# Minibinder variants against a Rhizobiaceae flavin-nucleotide-binding protein

The starting design was an 88-residue helical minibinder set against a flavin-nucleotide-binding protein from Rhizobiaceae.

Target: MFVRELSREECIALVSSHHIGRLACARDDQPYIVPIQYAFTANRLYGFSMPGQKVDWMRANPLVCVQIDEFSNGGRWKSAVIYGKYRELPDTQQGHQERLQAWSLLEKRTNWWEPGGLKPAEQGVVGTSPHLFFVIEIDEITGRAAGEDPVDISSH

Starting design: GDPLLDLIRRNADRLFDAFLEVLRRNVPDPEAIRFVEEQMQDPDYRRAMVEQFYRMLRDPERALERLSNPDEAQFYETVDALREVLSQ

Here is the predicted structure of the unmutated complex.
């Protein structure tokens, strides 16, 4: 088993090739982690969320991280950790264009059965927040990879 | 209440199992399957999926129209699998 650091380009390639990650947020020193669906572009992760604990916590503390991984045969894996800040995309005229961009990117990656698989007008009706688009502004990305064959790891 | 919704809630675990079985047969991406399995521990996700199953069983054509990027074959295979659970 050989472990190495991923370059930024390798981290970006990993993040770009997937659409599911694990978002960690925190409130009052209590961490909370859940799976999320995301779309990556231009140093940002876009996501869709229903109301719930993670949104409440990220509104209170926007510092988050997101972990993306990939596992292969032979004990091979890649893992990236993104550190960034949560920002909600408001349903306002000022947020309209970025929200349209987020929707366009997310619909390409969302499976039909997921809550985000509904058209925006059809997603959850909850009084103050019927649907939520958000962005994570990426501050830092790090990654590691492991394999059983040093030649395979060193050639990438 | 709504008798169909009550029936779905009483059978939720069986319906989730049937749904996962359809996905495992049809979806090549193991990351997508793992995501659903992990999300089933989240009560908010479960509630959203119960609502989705209700819409699919009540009026499948309307439920399909509300989806942004449906796989119609998988959608209707899922509807059939959910109906089979509730017929038992």
């Amino acid at each position: 088993m050989f472990v190495r650091e991923l370059s930024r380009e390798e981290c970006i390639a990993l993040v770009s090739s997937h659409h599911i990650g694990r978002l960690a947020c925190a409130r009052d020193d209590q961490p909370y982690i859940v799976p999320i669906q995301y779309a990556f572009t231009a140093n940002r992760l876009y996501g869709f969320s229903m109301p719930g604990q993670k949104v409440d916590w990220m509104r209170a503390n926007p510092l988050v991280c997101v972990q993306i991984d990939e596992f292969s045969n032979g004990g091979r894996w890649k893992s990236a950790v993104i550190y960034g800040k949560y920002r909600e995309l408001p349903d306002t005229q000022q947020g309209h264009q970025e929200r349209l961009q987020a929707w366009s990117l997310l619909e390409k990656r969302t499976n039909w059965w997921e809550p985000g698989g509904l058209k925006p007008a059809e997603q959850g009706v909850v009084g103050t927040s019927p649907h939520l688009f958000f962005v994570i502004e990426i501050d830092e990305i790090t990654g590691r990879a492991a394999g059983e064959d040093p030649v395979d790891i060193s050639s990438h | 209440g709504d008798p169909l919704l009550d029936l779905i809630r009483r059978n939720a675990d069986r319906l989730f199992d049937a749904f996962l079985e359809v996905l495992r047969r049809n979806v090549p991406d193991p990351e997508a399957i793992r995501f659903v399995e992990e999300q089933m521990q989240d009560p908010d996700y479960r509630r959203a999926m119960v609502e989705q199953f209700y819409r699919m069983l009540r009026d499948p054509e309307r439920a399909l129209e509300r989806l942004s990027n449906p796989d119609e074959a998988q959608f209707y295979e899922t509807v059939d699998a959910l109906r089979e659970v509730l017929s038992q």

Binder helices 1, 2, 3 and 5 gathered around the target's Trp112 and Trp113. Helix 2 also lay on target strand residues Ile20 and Pro35, while the end of helix 4 and the following loop hydrogen-bonded to the backbone of target Gly117 and Lys119.

All structures and outcomes here were computed, not measured, and real binding may differ. Each variant was built on, and compared with, the best design so far.

## M56I+F75L

Binder Met56 and Phe75 both rested on target Trp112. In the prediction, this pair seemed binding-neutral and was not kept. Ile56 and Leu75 still met Trp112, suggesting that other hydrophobic shapes could serve here.

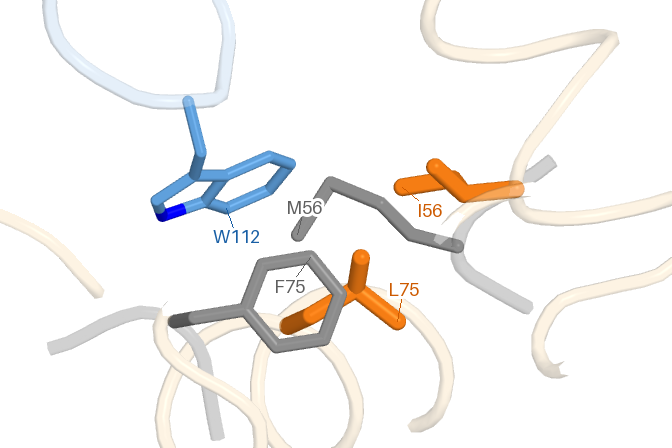
M56I+F75L beside target Trp112, with old side chains gray, new ones orange and target residues blue. In every panel, a dashed line is a polar contact in that particular model; the text goes by what most predictions agree on, which may be fewer bonds.

## F35M+M49Y

Binder Phe35 covered target Ile20, Pro35, Ile36 and Gln37, while Met49 only grazed target Trp113. Predicted affinity rose far above the starting design's, and both mutations were carried forward. Tyr49 packed against Trp113, and Met35 kept Ile20. Added aromatic packing may have helped, though neither mutation was tested alone.

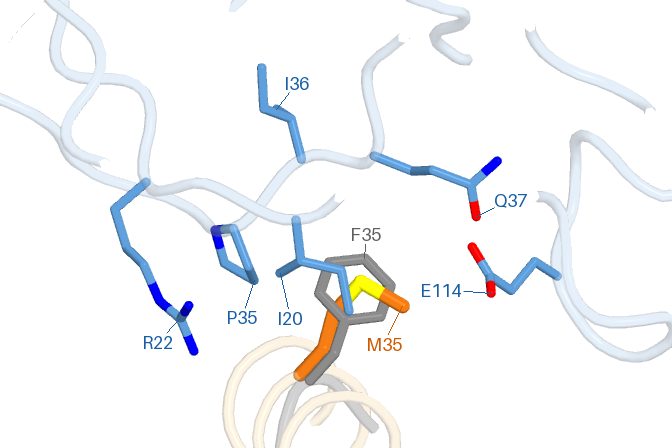
F35M with target Ile20, Pro35, Ile36 and Gln37.

## E38Y+D71N

Binder Glu38 formed a salt bridge with target Arg22 and touched Pro35; Asp71 brushed target Trp112. With these mutations, predicted binding weakened, and they were dropped. Asn71 packed on Trp112 and Tyr38 kept Pro35, but the salt bridge vanished, as did another between binder Arg66 and target Glu122. Lost charge pairing probably outweighed the packing.

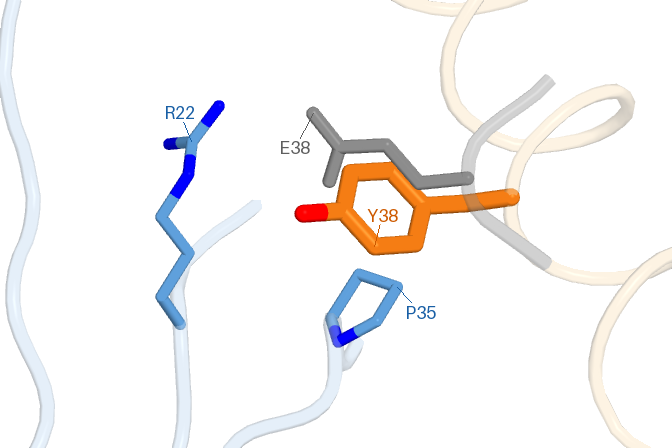
E38Y with target Arg22 and Pro35.

## A48W+N69K

Binder Ala48 touched target Met50, and Asn69 hydrogen-bonded to target Glu107. The pair left the design a stronger predicted binder, and both were carried forward. Trp48 spread across target Met50, Trp113, Glu114 and Pro115, while Lys69 formed a salt bridge with Glu107. Either the extra buried surface or the charge pair could have contributed.

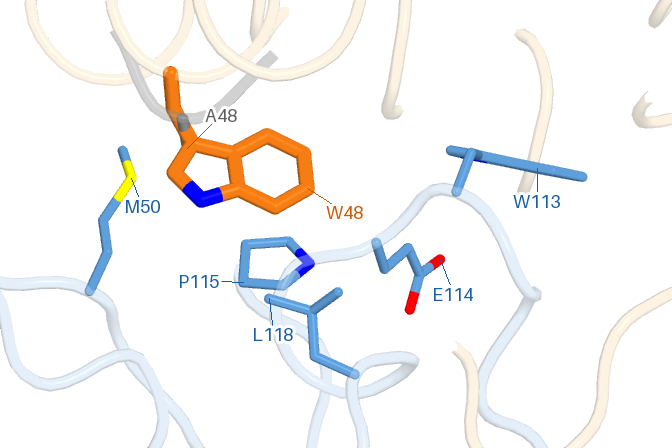
A48W with target Met50, Trp113, Glu114 and Pro115.

## M40R+S68A

Binder Met40 had no lasting target contact; Ser68 touched target Trp103 and Lys119 and made a backbone hydrogen bond with Gly117. The modelled effect on binding seemed neutral, so neither was kept. Arg40 stayed out of the interface. Ala68 lost Trp103 but retained the backbone bond, which needs no serine hydroxyl.

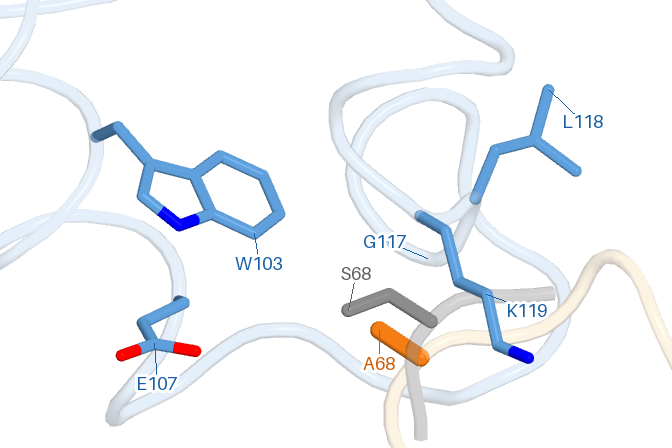
S68A with target Trp103, Gly117 and Lys119.

## D44N+Q52N

Binder Asp44 lay against target Gly52 and hydrogen-bonded to the backbone of Gln53; binder Gln52 had no consistent contact. Predicted affinity sank far below the best design so far. Asn44 lost the hydrogen bond, and Asn52 only skimmed target Trp113. A neutral amide may have been a poorer backbone partner than the carboxylate.

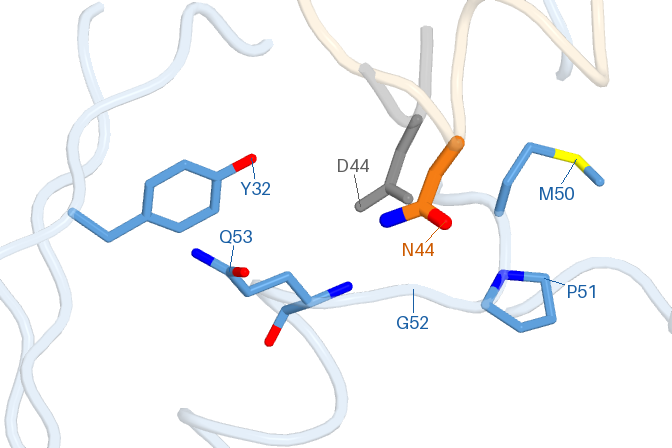
D44N with target Pro51, Gly52 and Gln53.

## R62A+F75Y

Binder Arg62 made no steady contact, and Phe75 sat on target Trp112. These mutations left predicted binding essentially unchanged and were not kept. Ala62 remained uninvolved, and Tyr75 packed on Trp112 as leucine had, again suggesting a tolerant position.

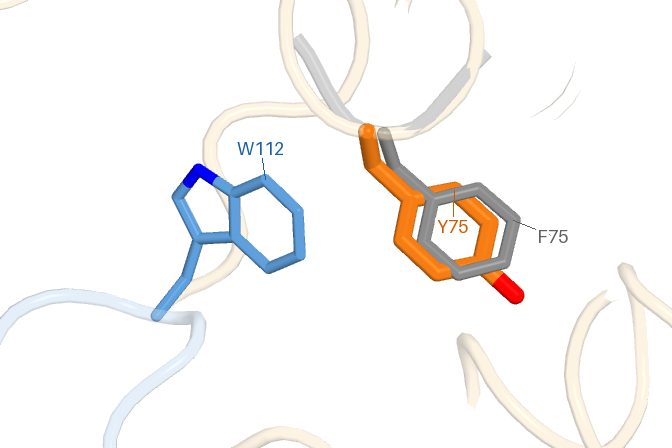
F75Y with target Trp112.

## L23Y+Q39N

Binder Leu23 packed against target Trp113, and Gln39 grazed target Pro35. The pair made a far weaker predicted binder. Tyr23 added a hydrogen bond to target Asn111, and Asn39 still grazed Pro35. However, binder Val27 and Val36 lost Trp113, and binder Asp42 lost its bond to target Tyr32. The larger ring may have displaced its neighbors.

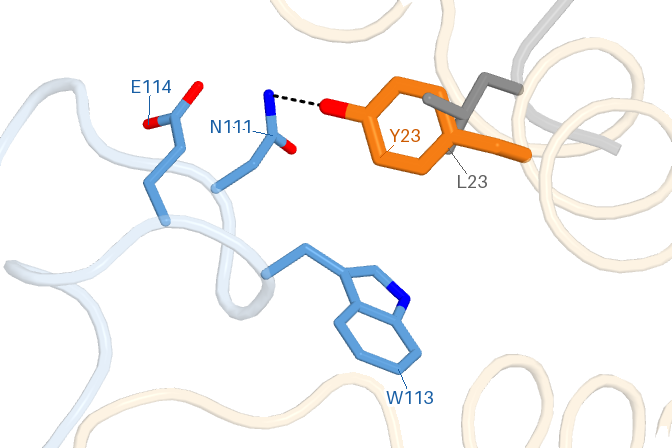
L23Y with target Asn111 and Trp113.

## Y45H+L67A

Binder Tyr45 rested on target Met50, and Leu67 on target Trp112. In the prediction, this pair seemed to hurt binding. Both smaller replacements made only glancing contacts, so the likely cost was lost hydrophobic packing at one or both sites.

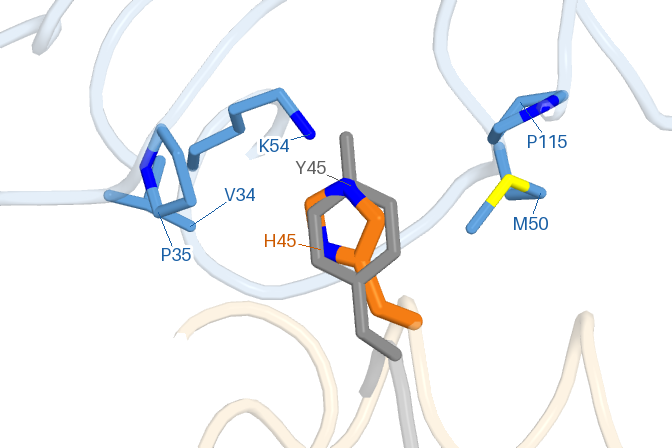
Y45H with target Val34, Pro35, Met50 and Pro115.

## E65K+L67A

Binder Glu65 made a backbone hydrogen bond with target Lys119, and Leu67 packed on target Trp112. Predicted affinity fell below the best design so far. Lys65 preserved the bond, while Ala67 again scarcely reached Trp112. Two setbacks sharing L67A pointed toward the missing leucine, without isolating it.

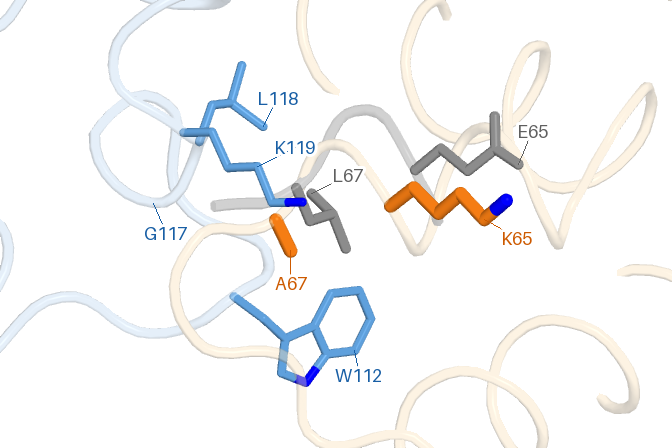
E65K+L67A with target Trp112 and Lys119.

## F19Y+L23I

Binder Phe19 and Leu23 both lay against target Trp113. When these mutations were introduced, predicted binding weakened. Both replacements kept that contact, but binder Asp71 and Thr78 lost target Trp112. Small shape changes may have shifted the helices, though the contacts offered no clear explanation.

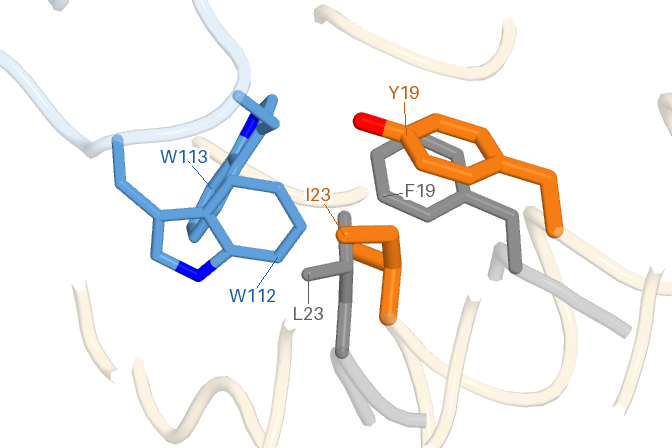
F19Y+L23I with target Trp112 and Trp113.

## M56Q+L67Q

Binder Met56 and Leu67 both packed against target Trp112. The pair left the design a much weaker predicted binder. Gln56 had no stable contact, Gln67 only brushed Trp112, and binder Tyr49 lost target Trp113. Polar amides were probably poor substitutes for hydrophobic cover around the indole ring.

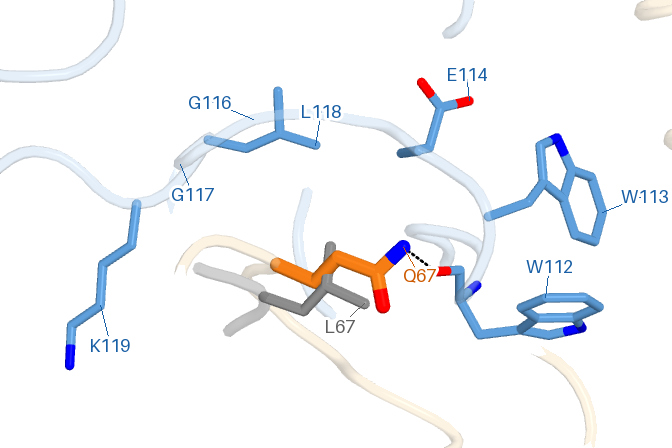
L67Q with target Trp112 and Gly116.

## F19W+M35I

Binder Phe19 touched target Trp113, and Met35 by now spanned target Ile20, Pro35, Ile36 and Gln37. The pair seemed to hurt predicted binding severely. The complex could not be placed with confidence, leaving no contacts to interpret. Tryptophan's bulk or isoleucine's branching may have fitted poorly.

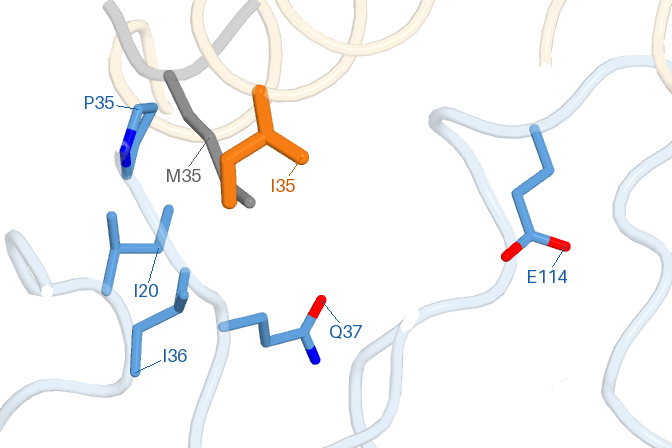
M35I with target Ile20, Pro35, Ile36 and Gln37.

## Y45V+T78R

Binder Tyr45 packed on target Met50, and Thr78 on target Trp112. Predicted affinity dropped far below the best design so far. Arg78 still touched Trp112, and new polar contacts appeared elsewhere, but Val45 hardly reached Met50 and binder helix 2 lost packing. As with histidine, a smaller residue at 45 apparently left its site underfilled.

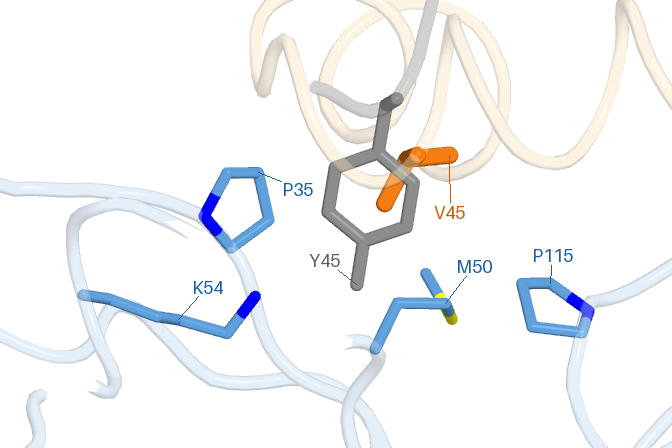
Y45V with target Pro35, Met50 and Pro115.

## F19N+E51P

Binder Phe19 sat on target Trp113, and Glu51 skimmed target Val126. With these mutations, predicted binding weakened greatly. Neither replacement held a target contact, and binder Trp48 and Tyr49 also lost Trp113. Removing the ring may have opened this cluster, or proline may have distorted helix 3.

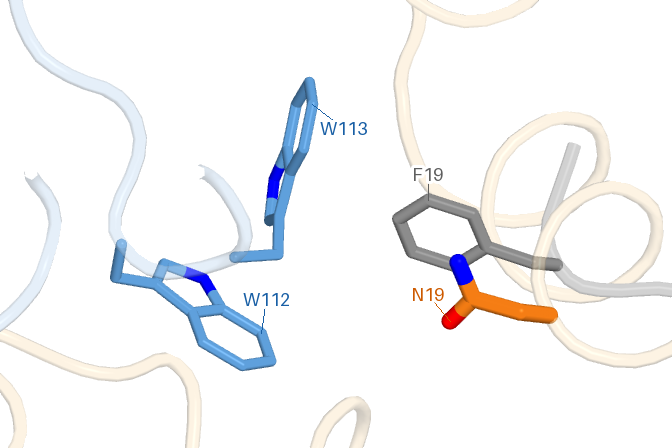
F19N with target Trp112 and Trp113.

## D42T+K69H

Binder Asp42 hydrogen-bonded to target Tyr32 and touched Val34; Lys69 paired with target Glu107. The mutations made a far weaker predicted binder. Thr42 only grazed Tyr32, and His69 offered Glu107 a hydrogen bond in place of the salt bridge. Both charged side chains had probably suited their partners better.

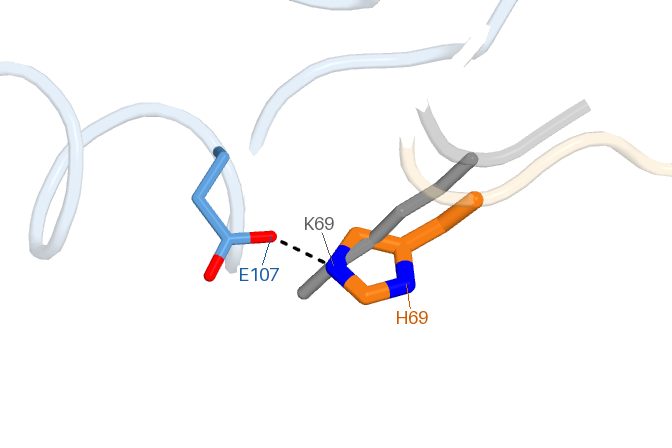
K69H with target Glu107.

## W48A+P70F

Binder Trp48 covered target Met50, Trp113, Glu114 and Pro115, while Pro70 brushed target Trp112. The pair seemed to hurt modelled binding. Ala48 kept only Met50, and Phe70 gained no real packing. With Lys69 still present, this supported a contribution from Trp48, although P70F could share the blame.

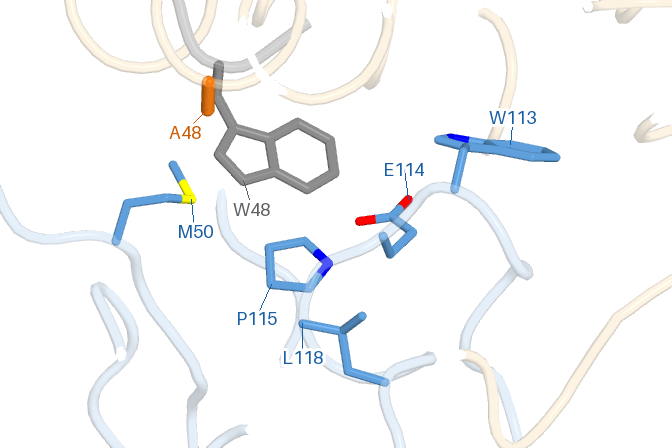
W48A with target Met50, Trp113, Glu114 and Pro115.

## Final design

The best design overall carried F35M+M49Y+A48W+N69K. It was predicted to bind far better than the starting design, with a confidently modelled interface.

Final sequence: GDPLLDLIRRNADRLFDAFLEVLRRNVPDPEAIRMVEEQMQDPDYRRWYVEQFYRMLRDPERALERLSKPDEAQFYETVDALREVLSQ

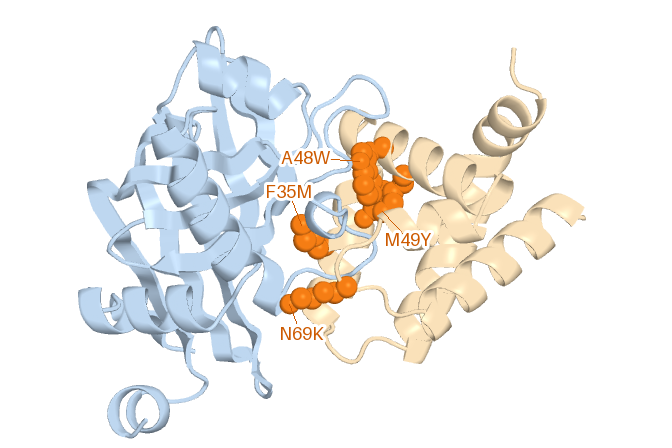
The final complex, with the target pale blue, the binder pale orange and side chains differing from the start as orange spheres.

## What the target wants

The predictions favored hydrophobic enclosure of the two target tryptophans. Binder Phe19, Leu23, Val27, Val36, Trp48 and Tyr49 surrounded Trp113, while Met56, Leu67, Phe75 and Thr78 met Trp112. Position 56 tolerated isoleucine, and 75 leucine or tyrosine, but every variant altering 19, 23 or 67 fared worse. Large aromatics at binder 45 and 48 suited target Met50, and binder Met35 fitted the strand surface.

Around this core, the predictions favored charged side chains with specific partners: binder Glu38 with target Arg22, Lys69 with Glu107, Asp42 with Tyr32, and Asp44 with the Gln53 backbone.

They argued against small or polar replacements in the core, extra bulk at 19 or 23, and removing those charges. Because mutations came in pairs, each position's individual role remained an inference.